# Side-chain changes in a minibinder for an Oceanospirillales N-acetyltransferase

The target is an N-acetyltransferase from Oceanospirillales, and the sequence used may represent one domain of the protein. The site consists mainly of a short helix, nearby strands and adjoining loops.

Target sequence: MTSERLEITPLRLADAGDILRLLNDADFLRFIGDRGVRTLEDACDYLRRGPLQSYSRHGIGLWRVGLRQTGAMIGVCGLLCREPLEMPDLGYALLMEFRHQGYAREASQRVLDYARDGLQLPRVLALVDPLNEDSIGLLNRLGFRPLKQLQLEAQGPSLLLLVKRLAPRSGPLRVTPAPSRGGAC

Starting binder sequence: GDDDDEEERIRVAEAIARPFARALRHHKKRHGGDPEKVEKFRQMLKEMFARNEEFTDEDKARFREILEAA

The binder has 70 residues and three helices. Its first helix lies along the target's Pro130 loop and the strand running from Arg145 to Gln149, while its second faces the target helix bearing Ile136 and Asn140. Below, residues numbered up to 70 belong to the binder, and those above 120 to the target.

All structures and binding outcomes here come from computation, and none has been measured. Each candidate is made from, and compared with, the current lead, which is initially the starting binder.

## The margins of the interface

The first candidate changes Val12 to Ile in helix 1 and Lys60 to Trp in helix 3. Neither original residue has a steady contact with the target. After these mutations, the predicted affinity is higher, and both are carried forward. Ile12 grazes Leu147, Trp60 makes no lasting contact, and the His27 backbone loses its hydrogen bond to Glu133. The longer Ile12 may add a little nonpolar contact, but the two mutations cannot be separated.

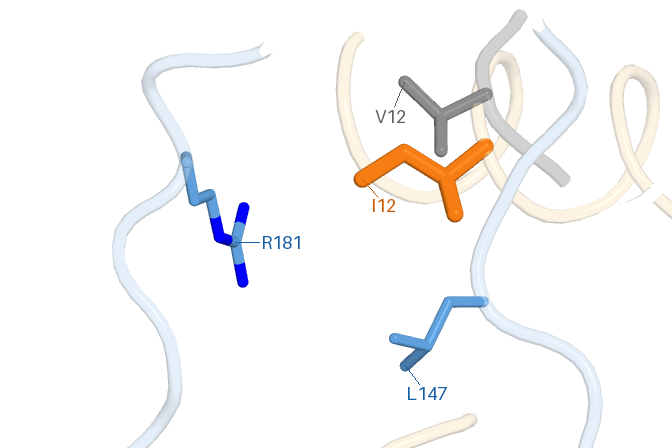
Val12 to Ile with target Leu147 and Arg181; close-ups show the old side chain in gray, the new one in orange and target residues in blue. Throughout, dashed lines are the polar contacts of just the one model drawn; the discussion ignores those that don't recur across predictions.

Next, Ala15 to Gly in helix 1 is paired with Glu47 to Arg in helix 2. Ala15 only brushes Gln149, and Glu47 only brushes Asn140. The modelled hold on the target tightens, making this the current lead. Gly15 lies loosely against Lys148 and Gln149, Arg47 has no steady partner, and Ala23 now rests on Pro130. Helix 1 may have settled differently, although the mutated residues' own contacts explain little.

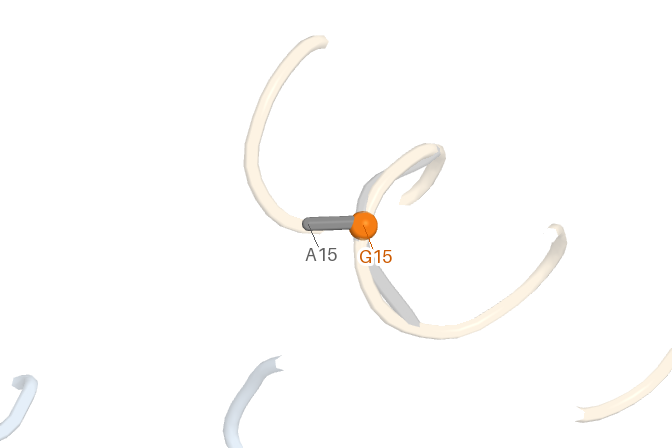
Ala15 to Gly, with the old binder superposed on the new pose and no target residue near enough to draw.

Gly15 to Trp is then combined with Glu53 to Asp. Gly15 has its faint contacts with Lys148 and Gln149, while Glu53, in the loop after helix 2, has no steady one. The computed complex appears much less stable than the current lead. Despite its size, Trp15 only skims Gln149, and Asp53 stays out of contact. Glu54 gains a salt bridge to Arg145, and a hydrogen bond to Glu133 now comes from the His27 backbone instead of His31. The bulky indole may disturb how helix 1 sits, but the contacts do not account for so large a loss.

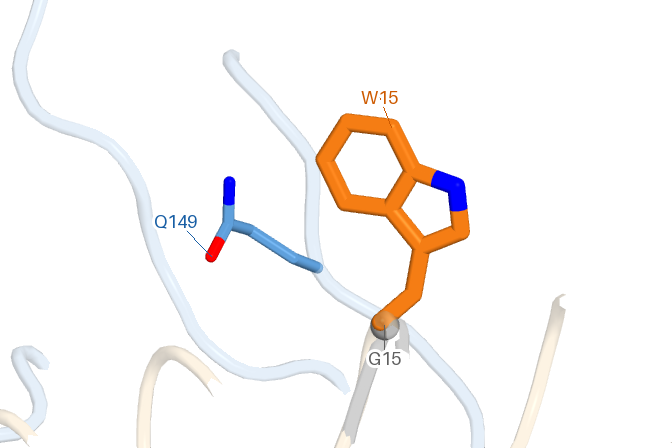
Gly15 to Trp, shown with target Gln149.

## The target helix and the adjoining strand

The next candidate carries Arg30 to Tyr and Asn52 to Lys. Binder Arg30 forms a salt bridge with Glu133, and Asn52 hydrogen-bonds to Arg145 and the Pro146 backbone. In simulations, this variant is predicted to bind far less favorably than the current lead. It has no reliable placement on the target, so new contacts cannot be assigned. Plausibly, tyrosine forfeits the charge pairing, while lysine puts a positive charge beside Arg145.

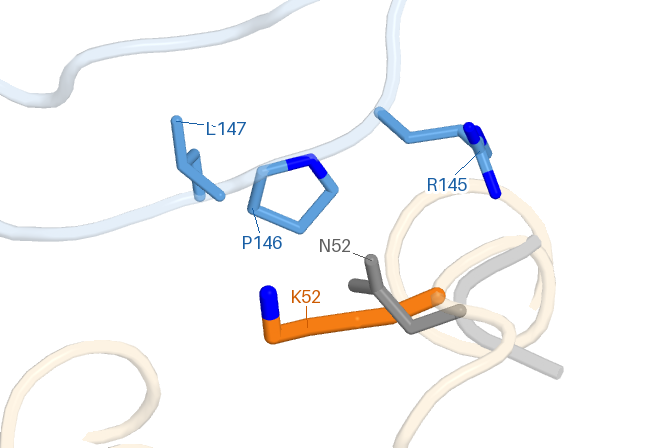
Asn52 to Lys, shown with target Arg145, Pro146 and Leu147.

His26 to Asp is tested with Arg51 to Trp. His26 leans on Leu131 and Glu133. Arg51 hydrogen-bonds to Asn140 and to the backbone of Asn140 and Phe144, and lies against Gly143 and Arg145. The pair is predicted to be strongly unfavorable to binding, and the binder's position becomes uncertain. Tryptophan probably cannot replace the spread of hydrogen-bond donors that arginine offers to backbone carbonyls, and Asp26 may be repelled by Glu133.

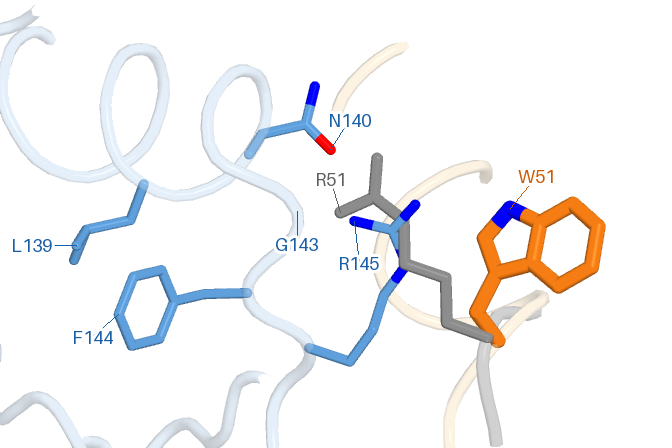
Arg51 to Trp, shown with target Leu139, Asn140, Gly143, Phe144 and Arg145.

Another candidate makes Ile12 to Tyr and Met48 to Leu. In the current lead, Ile12 touches Val175 and Met48 nestles against Ile136 and Asn140. After these mutations, the predicted affinity is much lower, and no dependable pose emerges. Leucine remains hydrophobic but may lack the reach and flexibility of methionine. The larger ring at position 12 could equally be responsible.

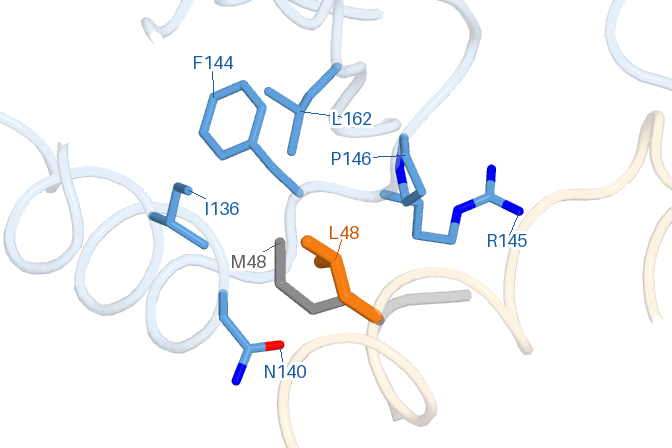
Met48 to Leu, shown with target Ile136, Asn140, Phe144, Arg145, Pro146 and Leu162.

Met48 to Val and Arg51 to Ile together alter one face of helix 2, where Met48 meets Ile136 and Asn140 and Arg51 bonds to Asn140 and Phe144. The modelled hold becomes far looser, again without a credible binding geometry. Valine is shorter than methionine, and the isoleucine side chain cannot donate hydrogen bonds. Both are also β-branched, which may suit the helix less well.

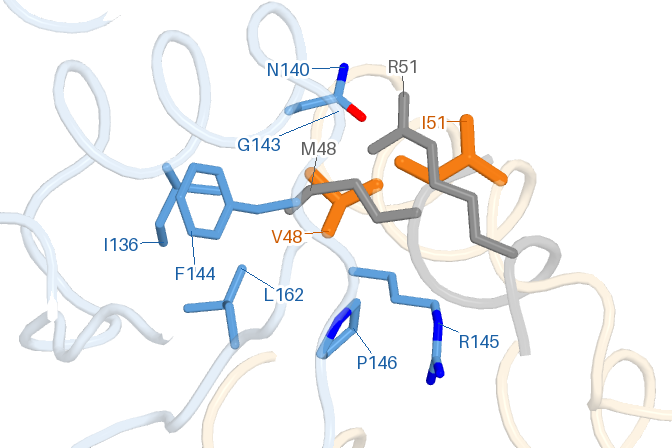
Arg51 to Ile and Met48 to Val, shown with target Ile136, Asn140, Gly143, Phe144, Arg145, Pro146 and Leu162.

## The middle of helix 1 and the end of helix 2

Pro19 to Ala is made alone. Pro19 sits within helix 1, against Pro130, Gln149 and Leu160. The computed complex appears more stable than the current lead, and Ala19 is carried forward. It keeps only the Pro130 contact, while Ile12 gains contact with Lys148 and Met44 with Ile136. Proline lacks the amide hydrogen needed for regular helical bonding, so its removal probably lets the helix adopt a better shape.

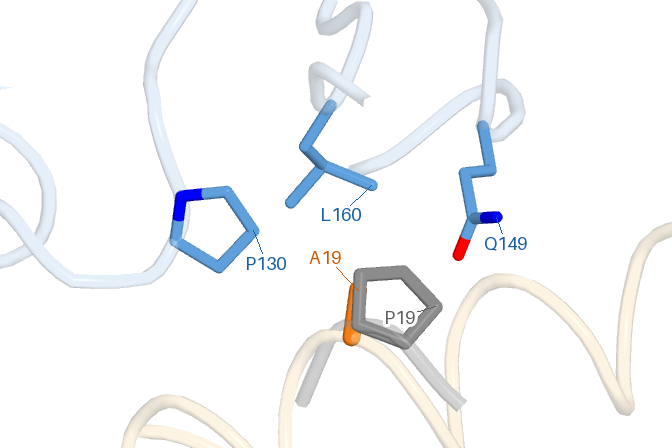
Pro19 to Ala, shown with target Pro130, Gln149 and Leu160.

His27 to Asn is paired with Arg51 to Thr. His27 is only just in contact with Glu133, whereas Arg51 retains its bonds to Asn140 and Phe144. In simulations, the variant is predicted to bind less favorably than the current lead. Asn27 hydrogen-bonds to Glu133 through side chain and backbone, but Thr51 merely grazes Arg145. The bonds from His26 to Leu131 and from Asn52 to Arg145 also disappear. Threonine is presumably too short to reach the target backbone, and the gains at Glu133 seem not to compensate.

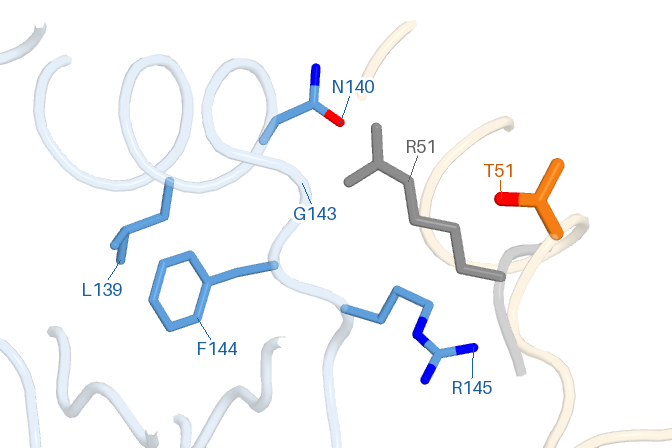
Arg51 to Thr, shown with target Leu139, Asn140, Gly143, Phe144 and Arg145.

Ala19 to Phe puts a large ring where alanine touches only Pro130. The mutation seems inconsequential for predicted binding, and the lead keeps alanine. Phe19 spreads across Val128, Asp129, Pro130, Gln149, Leu159 and Leu160. There is evidently room here, but filling it brings no clear return.

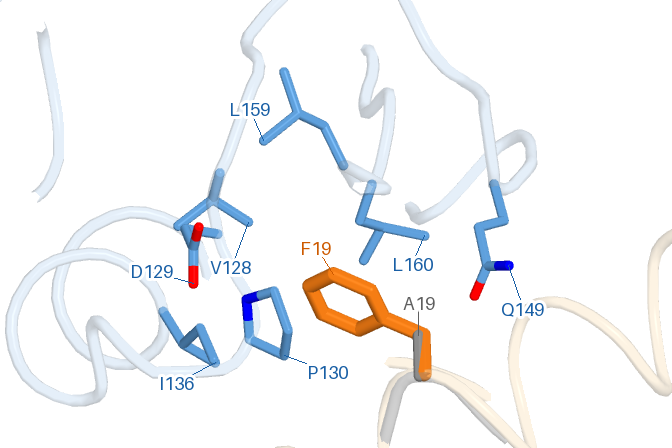
Ala19 to Phe, shown with target Val128, Asp129, Pro130, Ile136, Gln149, Leu159 and Leu160.

Arg22 to His comes with Asn52 to Asp. Arg22 skims Pro130, Leu131 and Ser158, and Asn52 bonds to Arg145 and the Pro146 backbone. After these mutations, the predicted affinity is lower. His22 settles on Leu131, while His26 loses its bond to that residue's backbone. Asp52 forms a salt bridge with Arg145 but gives up the Pro146 bond, as expected of a carboxylate that cannot donate to a carbonyl. That bond may be worth more than the charge pair, though His22 could also contribute.

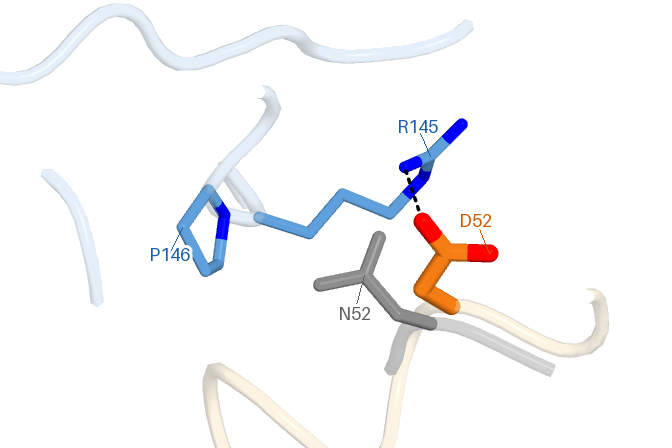
Asn52 to Asp, shown with target Arg145 and Pro146.

## Nonpolar contacts and their neighbors

Ile16 to Leu and Phe41 to Leu both preserve hydrophobic character. Ile16 lies along Pro146, Leu147 and Lys148, and Phe41, in helix 2, rests against Glu133. The modelled hold is far looser. Both leucines keep the same partners, and His27 gains a bond to Glu133. However, Ala23 leaves Pro130, and the bonds from His26 to Leu131 and His31 to Glu133 are lost. Altered side-chain shape at either position may shift helix 1 away from the Pro130 loop.

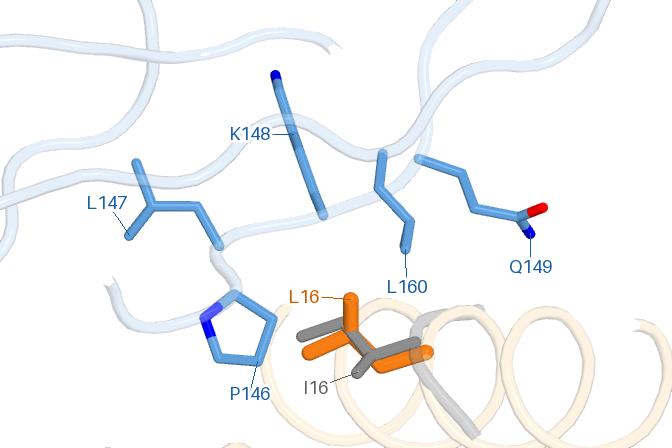
Ile16 to Leu, shown with target Pro146, Leu147, Lys148, Gln149 and Leu160.

Ala19 to Val modestly enlarges the side chain facing Pro130. The computed complex appears about as stable as the current lead, which is retained. Val19 reaches Pro130, Gln149 and Leu160, and Arg22 gains a hydrogen bond to the Ser158 backbone. Because valine touches the same residues as the original proline, the earlier gain more likely reflects backbone geometry than relief of crowding.

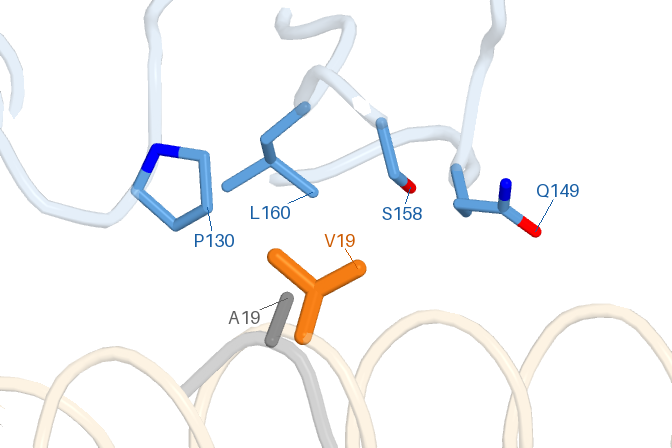
Ala19 to Val, shown with target Pro130, Gln149, Ser158 and Leu160.

Phe20 to Leu replaces a ring that covers Pro146 and Leu160. In simulations, the variant is predicted to bind about as favorably as the current lead, and it is not adopted. Leu20 has only a slight contact with Leu160, Met44 loses Ile136, and His27 gains a bond to Glu133. The aromatic ring thus seems dispensable, at least when a nonpolar residue takes its place.

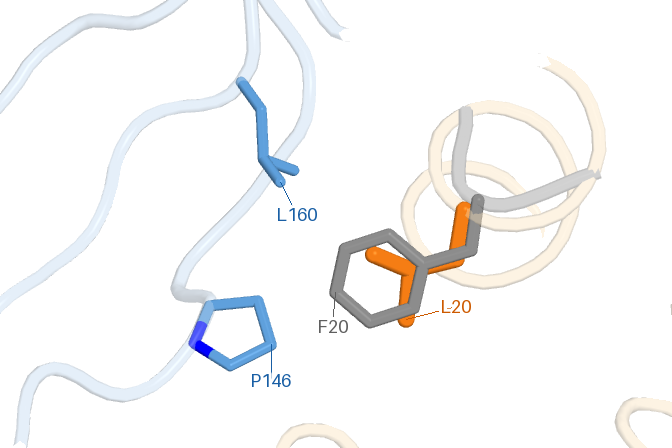
Phe20 to Leu, shown with target Pro146 and Leu160.

Arg22 to Met removes a charge that lies loosely over Pro130, Leu131 and Ser158. It seems to have little consequence for predicted binding, so arginine stays. Met22 still brushes Pro130 and Leu131, suggesting that this peripheral position does not need a positive charge.

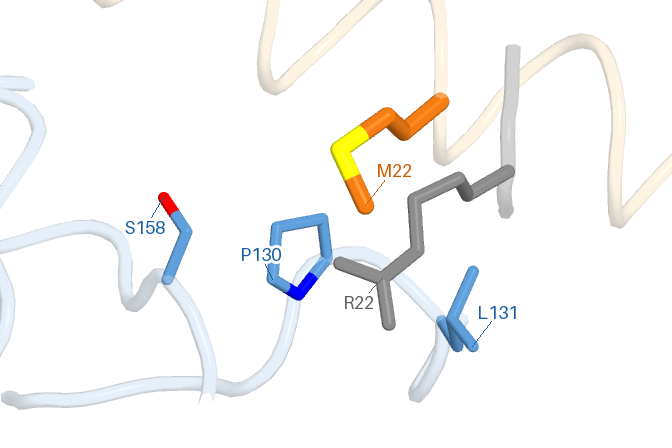
Arg22 to Met, shown with target Pro130, Leu131 and Ser158.

## Around Pro130, Ile136 and Asn140

Ala19 to Asp is combined with Met44 to Leu. Ala19 touches Pro130, and Met44 spans Ile136, Gly137 and Asn140. After these mutations, the predicted affinity is about the same, and the lead is unchanged. Asp19 keeps Pro130 and hydrogen-bonds to Gln149, while Leu44 retains only Asn140. Phe41 moves onto Ile136, and Met48 exchanges Ile136 for Leu139. Either both mutations are tolerated or their effects offset each other.

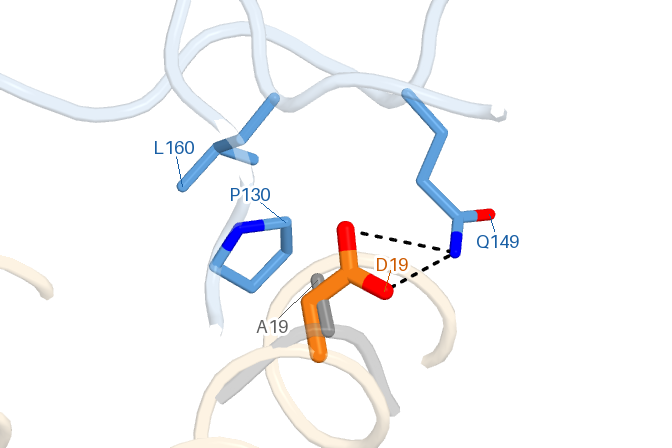
Ala19 to Asp, shown with target Pro130, Gln149 and Leu160.

Arg30 to His is tested with Met48 to Glu. Binder Arg30 now rests against Glu133, and Met48 against Ile136 and Asn140. The modelled hold is far looser, with no trustworthy pose. A carboxylate beside the nonpolar Ile136 would be costly to desolvate, and the shorter, mostly neutral histidine may serve Glu133 poorly. Either could explain the loss.

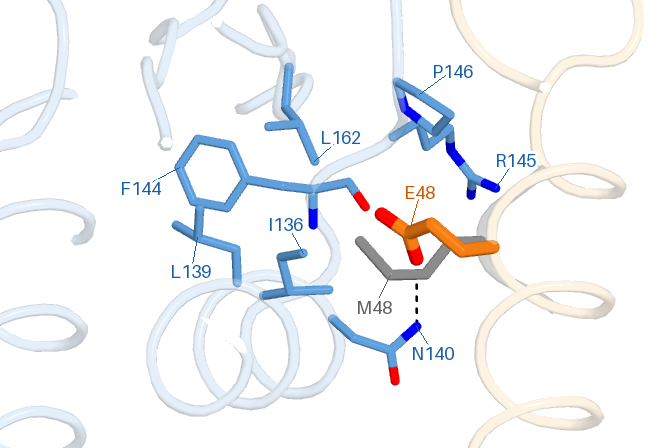
Met48 to Glu, shown with target Ile136, Leu139, Asn140, Phe144, Arg145, Pro146 and Leu162.

Arg47 to Ile changes a helix 2 residue that only grazes Asn140. The computed complex appears about as stable as the current lead, and the mutation is not kept. Ile47 makes the same marginal contact, the Gly15 backbone gains a bond to Gln149, and Ile12 loses Lys148. The charge at position 47 therefore seems to matter little.

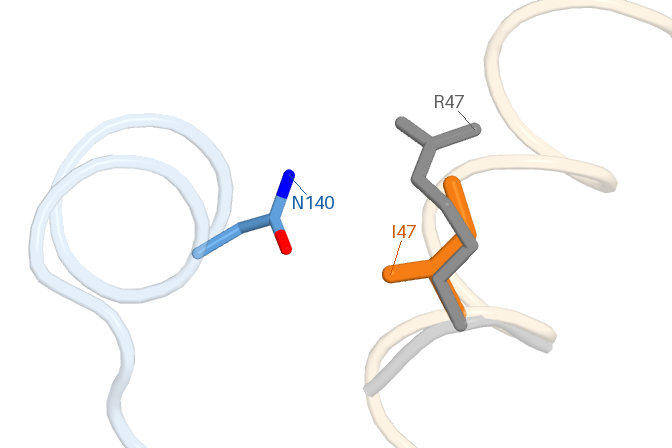
Arg47 to Ile, shown with target Asn140.

## The interface as a whole

The best design carries Val12 to Ile, Ala15 to Gly, Pro19 to Ala, Glu47 to Arg and Lys60 to Trp. It is predicted to bind far better than the starting binder, with a confidently modelled interface.

Final binder sequence: GDDDDEEERIRIAEGIARAFARALRHHKKRHGGDPEKVEKFRQMLKRMFARNEEFTDEDWARFREILEAA

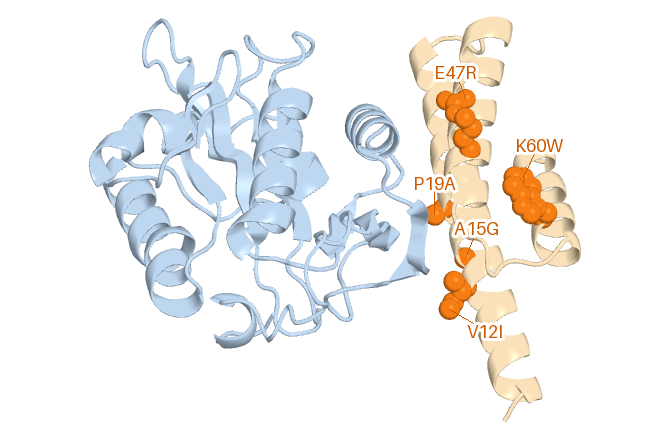
The final complex, with the target in pale blue, the binder in pale orange and side chains that differ from the start as orange spheres.

On helix 2 and the following loop, the predictions favor a long, flexible nonpolar Met48 against Ile136, Arg51 donating hydrogen bonds to Asn140 and the Phe144 backbone, and a neutral amide, Asn52, bonding to Arg145 and Pro146. Every candidate that alters one of these fares worse in the models, although each also carries a second mutation.

Along helix 1, the predictions favor Ile16 on the Pro146 to Lys148 strand, a nonpolar residue at position 20 and small Ala23 against Pro130. His26 bonds to the Leu131 backbone, while Arg30, His31 and Phe41 gather around Glu133. Position 19 accepts varied side chains once proline is gone, and positions 22 and 47 tolerate nonpolar replacements for arginine.

The predictions argue most clearly against proline at position 19. With less certainty, they also disfavor bulky aromatics at 12 or 15, a charge at 48 or 52, replacing arginine at 30 or 51, and exchanging Ile16 and Phe41 together for leucine.